User: What is the target, and where is its site?

Target sequence: MPPELRRILRRKFIMIDRAASLADLRIPPANHLERLKGQWDGFYSIRVNAQWRVVFRWTGKGAVDVDFIDYHK

Starting nanobody sequence: QVQLVESGGGLVQPGGSLRLSCAASGFFFDGFTMNWVRQPPGKGLEWVSGISPGGDSTTYADSVEGRFTIIRDNDKKMVYLQMTSLKTEDTAVYYCAKDRTVRLSVSPDLSTLTSEGQGTQVTVSS

The two are predicted to dock like this:
């Protein structure tokens, strides 16, 4: 994994850890917080870059089942 | 899928040293706390040590503090447990465990930890 991508991912994980609610992850707007459909139904995503997203379920108090996926179209 | 593969165990004399290794794959390793847990013969699981995602914070069970050192290498996706001054009571199967939750701090709460490997046996005897 490229060092720049690793740095971005660590920053996104910090945001997730510190979020008091799902709405907190709409800031900054560049997160593009989105509820996923299809095979990822029940998951949310925040953007890492044009190709990658962090995906997770929200428990009301924090994120679980966190993964990193290729989401380019 | 998440995989954790432990190695480096063996038979050592009291006072000896071992270095355990854990190779991780199938997840964004850098983002999670990592832990060592152990199971002594005929006993339940016991938390041993944990390390934060960045590697800047480490914690230890009282029984191993000062003797064991947890280390991670995020580039190689490895966790290590450097064990020194080993005692017969350290005899156990040692497991590498990932915290299922996203958090920056180590929690010695076994309920959030998952181990995927078969563990590595450490036997300390004369």
């Amino acid at each position: 994994m490229p060092p720049e991508l690793r740095r971005i991912l660590r920053r996104k994980f910090i945001m997730i850890d510190r979020a008091a609610s799902l709405a907190d992850l709409r800031i900054p707007p560049a997160n593009h917080l989105e509820r996923l459909k299809g095979q990822w139904d029940g998951f949310y995503s925040i953007r890492v870059n044009a190709q990658w997203r962090v995906v997770f379920r929200w428990t009301g108090k924090g994120a679980v089942d966190v993964d990193f996926i290729d989401y380019h179209k | 899928q998440v995989q954790l593969v432990e190695s480096g165990g063996g038979l050592v004399q009291p006072g000896g040293s071992l270095r355990l290794s854990c190779a991780a794959s199938g997840f964004f390793f850098d983002g999670f706390t990592m832990n060592w847990v152990r199971q002594p013969p005929g006993k339940g699981l016991e938390w041993v040590s944990g390390i934060s995602p960045g590697g800047d914070s480490t914690t230890y069970a009282d029984s191993v503090e000062g003797r064991f050192t947890i280390i991670r290498d995020n580039d190689k996706k490895m966790v290590y447990l450097q064990m020194t001054s080993l005692k017969t009571e350290d005899t156990a199967v040692y497991y590498c465990a990932k915290d299922r939750t996203v958090r920056l701090s180590v929690s010695p709460d076994l309920s959030t930890l998952t181990s995927e490997g078969q563990g590595t046996q450490v036997t300390v005897s004369s």

Reply: It is a bacterial RelE/ParE family toxin from a type II toxin-antitoxin system. The site combines a helical face, where hydrophobic Leu9, Phe13, Ile14 and Ile16 lie among charged Arg6, Arg10 and Asp17, with Met1, Phe68 and the loop from Thr59 to Val66. Numbering is sequential along each chain, not by an antibody scheme. All structures and outcomes here are computed, not measured.

User: Does isoleucine in place of the binder's Phe32 make a stronger partner?

Reply: No, a weaker one is predicted. The template, meaning the best design so far, remains the starting nanobody. Neither version docks reliably, so contacts cannot explain the difference.

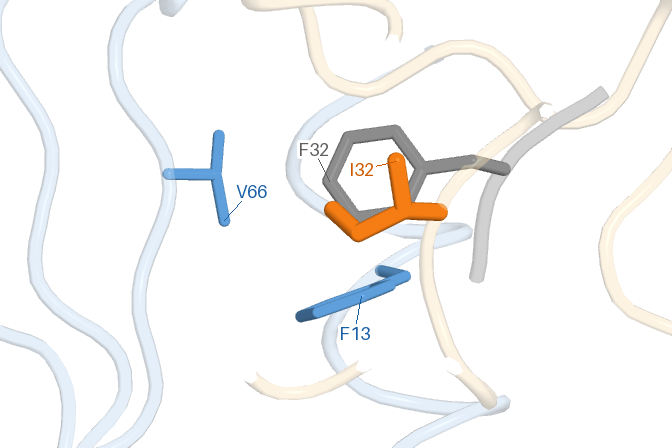
Isoleucine (orange) in place of Phe32 (gray), with target Phe13 and Val66 in blue. Here and below, any dashes link polar atoms that lie close in one sampled model; the discussion ignores those that don't recur across predictions.

User: With glutamate in place of Asp30 and asparagine in place of Gly31, is binding tighter or looser?

Reply: Looser, by prediction. The acid lengthens and a flexible glycine goes, but neither mutation can be blamed alone.

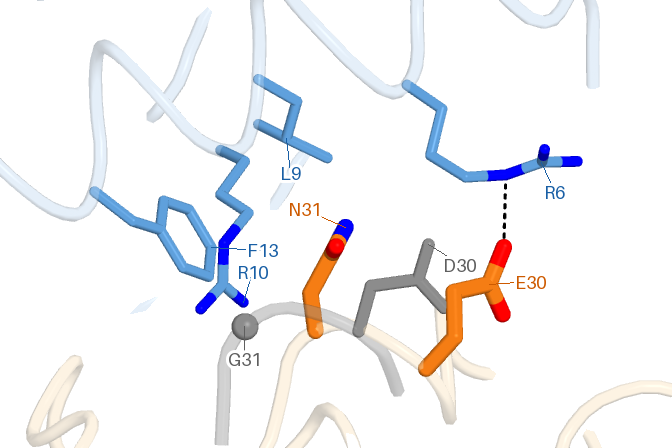
Glutamate and asparagine in place of Asp30 and Gly31, with target Arg6, Leu9, Arg10 and Phe13.

User: What is the impact of isoleucine in place of Val102?

Reply: Predicted binding strength decreases. The side chain grows by one carbon, but its placement on the toxin is uncertain.

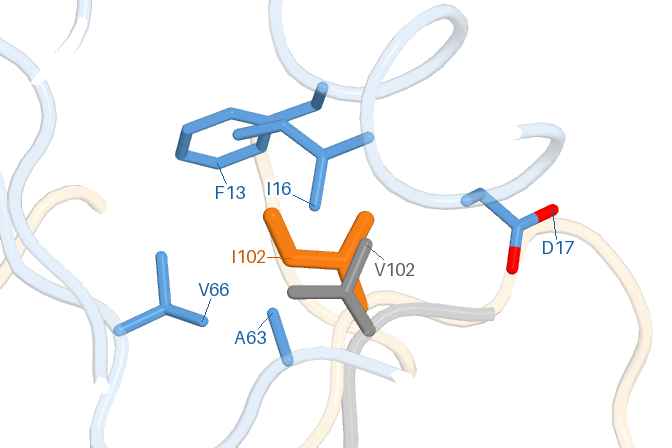
Isoleucine in place of Val102, with target Phe13, Ile16 and Ala63.

User: Is asparagine in place of Gly31, with threonine in place of Arg100, a gain, a loss or neutral?

Reply: A predicted loss. This step removes both flexibility and a positive charge, with no dependable structure to show which matters.

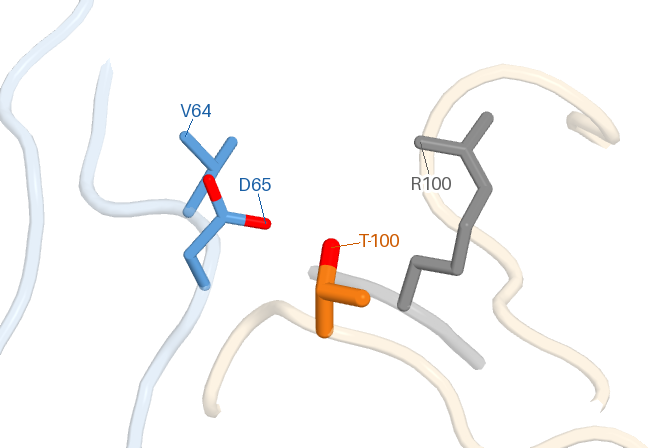
Threonine in place of Arg100, with target Val64 and Asp65.

User: Suppose valine goes in place of Phe28. What happens?

Reply: Binding is expected to weaken. Valine offers less hydrophobic surface than the ring, though no trustworthy contacts support that explanation.

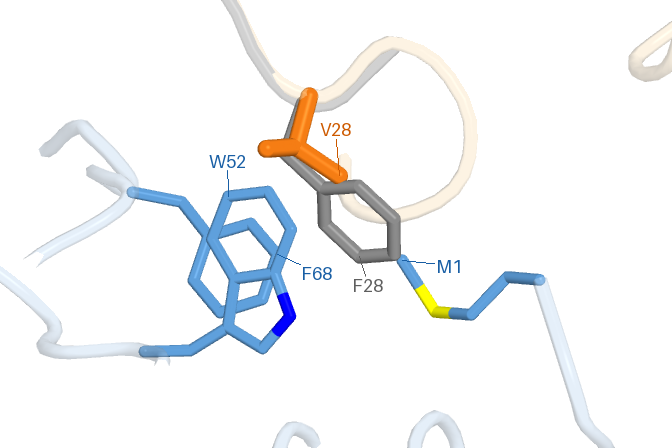
Valine in place of Phe28, the old binder overlaid on the new pose, with target Met1, Trp52 and Phe68.

User: Does tryptophan in place of Phe32 make a stronger partner?

Reply: No, the prediction is a weaker one. Docking stays uncertain, but both a larger ring and a branched aliphatic chain trail phenylalanine, suggesting its shape matters.

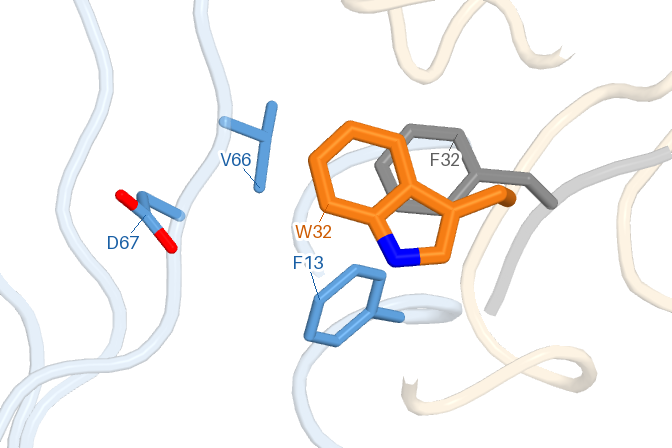
Tryptophan in place of Phe32, with target Phe13, Val66 and Asp67.

User: Is binding tighter or looser with valine in place of Arg100 and arginine in place of Val102?

Reply: Looser than the template, as modelled. The swap moves a charge along the binder's third binding loop without producing a settled pose.

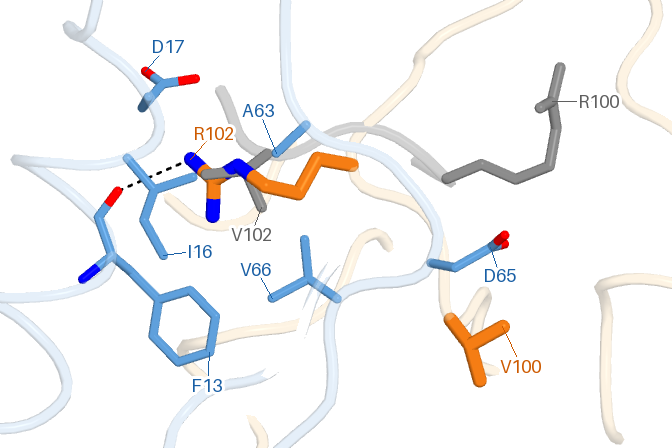
Valine and arginine in place of Arg100 and Val102, with target Phe13, Asp17 and Asp65.

User: How does tryptophan in place of Asp30 affect binding?

Reply: Computed binding strength decreases. A small acid becomes a bulky neutral ring, and the complex remains too uncertain to interpret.

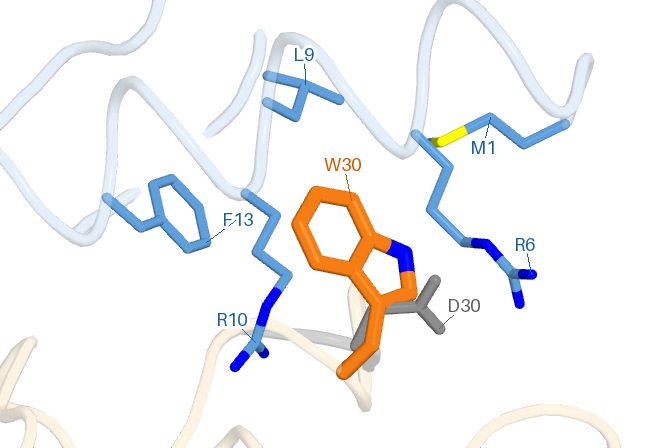
Tryptophan in place of Asp30, with target Arg6, Arg10 and Phe13.

User: Gain, loss or neutral for leucine in place of Phe28 and proline in place of Gly31?

Reply: A computed loss, so the starting design remains the template. Leucine removes a ring and proline restricts the backbone, but their effects cannot be separated.

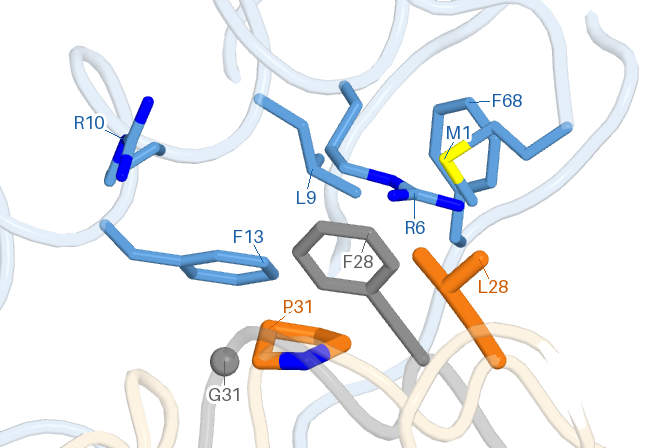
Leucine and proline in place of Phe28 and Gly31, with target Leu9, Arg10, Phe13 and Phe68.

User: Suppose phenylalanine goes in place of Leu104 and aspartate in place of Thr112?

Reply: Binding is predicted to improve, and both mutations enter the template. The nanobody now has a credible pose, in which its Phe104 only grazes target Asp17 and its Asp112 makes no consistent contact. That hardly explains the gain, and neither mutation can take sole credit.

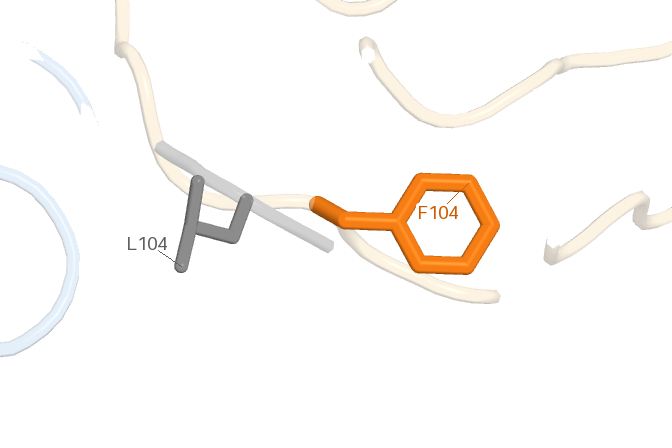
Phenylalanine in place of Leu104, the old binder overlaid on the new pose.

User: On this template, does glutamate in place of Asp30 make a stronger partner?

Reply: No, a weaker one is expected. The binder's Asp30 forms salt bridges with target Arg6 and Arg10 and rests against the latter. Glutamate keeps the charge yet loses the reliable pose, suggesting that side-chain length matters too.

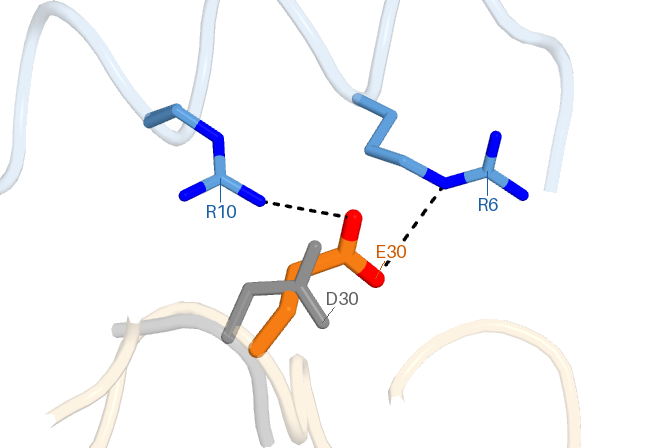
Glutamate in place of Asp30, with target Arg6 and Arg10.

User: Does tyrosine in place of Phe104 tighten or loosen binding?

Reply: It loosens predicted binding. Adding a hydroxyl leaves the docking uncertain, which phenylalanine's glancing contact with target Asp17 does little to explain.

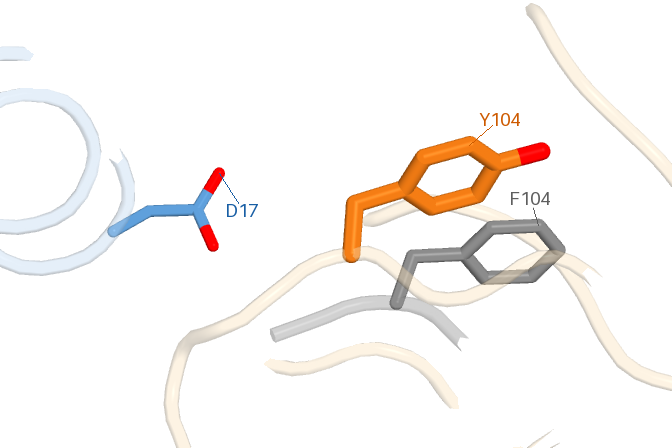
Tyrosine in place of Phe104, with target Asp17.

User: What is the impact of tyrosine in place of Arg103?

Reply: Modelled binding strength decreases. The binder's Arg103 lies against target Asp17 and hydrogen-bonds to the backbone of both Asp17 and Ala19. Tyrosine gives no settled pose, perhaps because it lacks arginine's flexible reach and multiple hydrogen-bond donors.

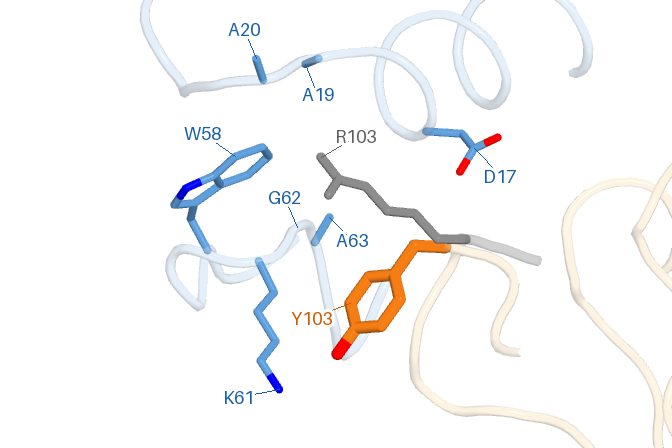
Tyrosine in place of Arg103, with target Asp17, Ala19 and Trp58.

User: Is histidine in place of Arg100 a gain, a loss or neutral?

Reply: A large predicted loss. The binder's Arg100 sits against target Val64 and makes both a salt bridge and a backbone-to-backbone hydrogen bond with target Asp65. Histidine, shorter and mostly neutral, probably cannot keep that bridge, and the pose becomes unreliable.

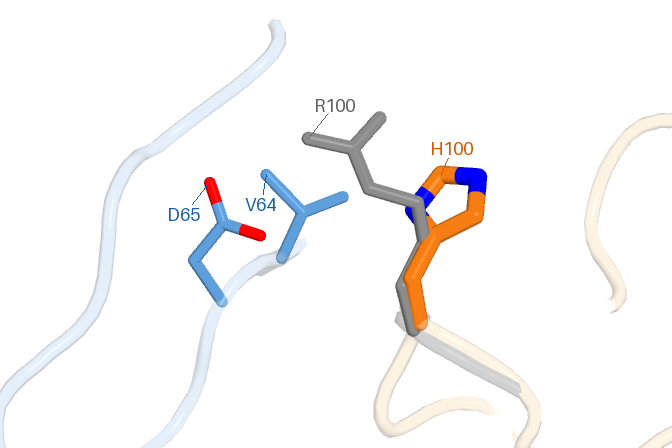
Histidine in place of Arg100, with target Val64 and Asp65.

User: What happens with tyrosine in place of Phe28 and glutamate in place of Arg103?

Reply: Binding is expected to weaken greatly, with no dependable pose. The binder's Phe28 nestles among target Met1, Arg6, Leu9, Arg10, Phe13 and Phe68, where a hydroxyl may be costly to bury. Glutamate cannot donate Arg103's hydrogen bonds and may repel target Asp17. Either or both could be responsible.

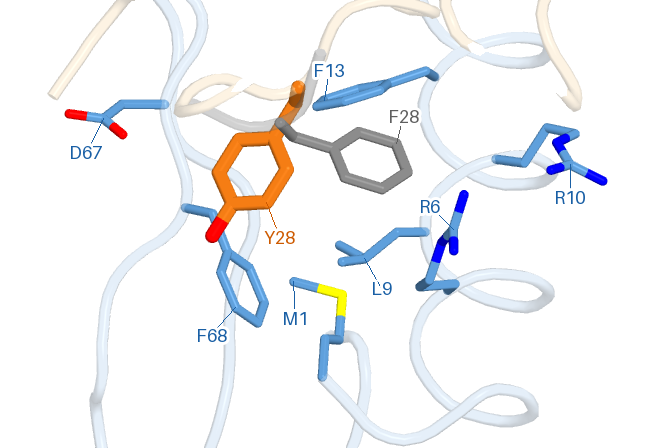
Tyrosine in place of Phe28, with target Met1, Leu9, Phe13 and Phe68.

User: Does glycine in place of Pro108 make a stronger partner?

Reply: Yes, a stronger one is predicted, and it becomes the template. Neither residue holds a steady contact with the toxin, so added flexibility may let the loop resettle. The binder's Thr101 now meets target Val64, its Phe104 meets target Phe13, and its Val102 gains a backbone-to-backbone hydrogen bond with target Ala63. In exchange, its Phe28 leaves target Phe68, while target Asp17 loses Val102's contact and Arg103's hydrogen bond.

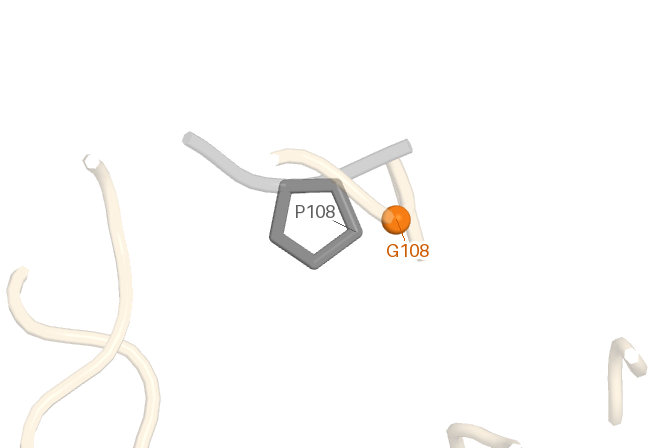
Glycine in place of the binder's Pro108.

User: Is binding tighter or looser with tyrosine in place of Thr101?

Reply: Much tighter, by prediction, and the mutation is kept. Threonine touches only target Val64, whereas tyrosine also reaches Thr59 and Lys61, so its broad ring probably covers that loop better. The binder's Val102 now presses against target Ala63, and its Phe28 regains target Phe68 while losing Arg6.

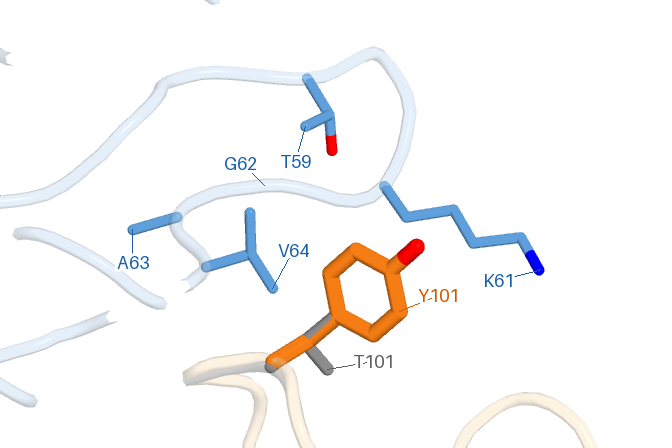
Tyrosine in place of Thr101, with target Thr59, Lys61 and Val64.

User: Which design is best overall?

Reply: The one carrying Tyr101, Phe104, Gly108 and Asp112, which has a confidently modelled interface and far better predicted binding than the start.

Final sequence: QVQLVESGGGLVQPGGSLRLSCAASGFFFDGFTMNWVRQPPGKGLEWVSGISPGGDSTTYADSVEGRFTIIRDNDKKMVYLQMTSLKTEDTAVYYCAKDRYVRFSVSGDLSDLTSEGQGTQVTVSS

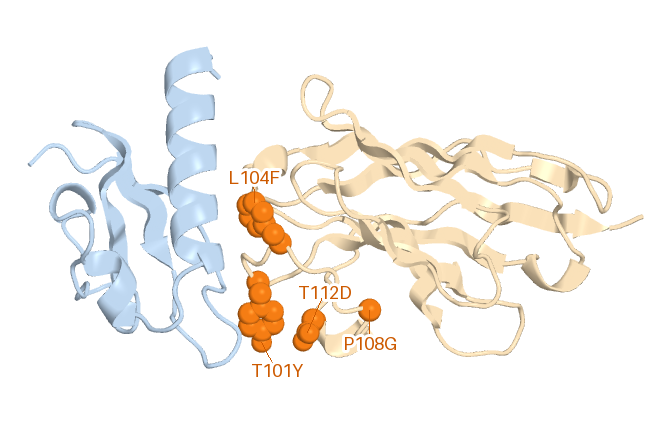
The final complex, target pale blue and binder pale orange, with side chains that differ from the start as orange spheres.

User: What does this target want from a binder?

Reply: The predictions favor hydrophobic cover around target Phe13, supplied by the binder's Phe28, Phe32, Val102 and Phe104, and a broad ring, Tyr101, against the target's loop. They also favor acids facing basic residues: in the final model, the binder's short Asp30 pairs with target Arg6 and Arg10, its Asp75 with Arg6, and its Asp112 with Lys61. At binder position 108, flexible glycine is preferred to proline.

The binder's Arg100 and Arg103 fare better than the replacements tried, although the final model retains only Arg100's contact with target Val64. The predictions argue against lengthening or replacing the acid at binder position 30, reshaping the ring at 32, shrinking it at 28, enlarging the valine at 102, or adding a hydroxyl at 104.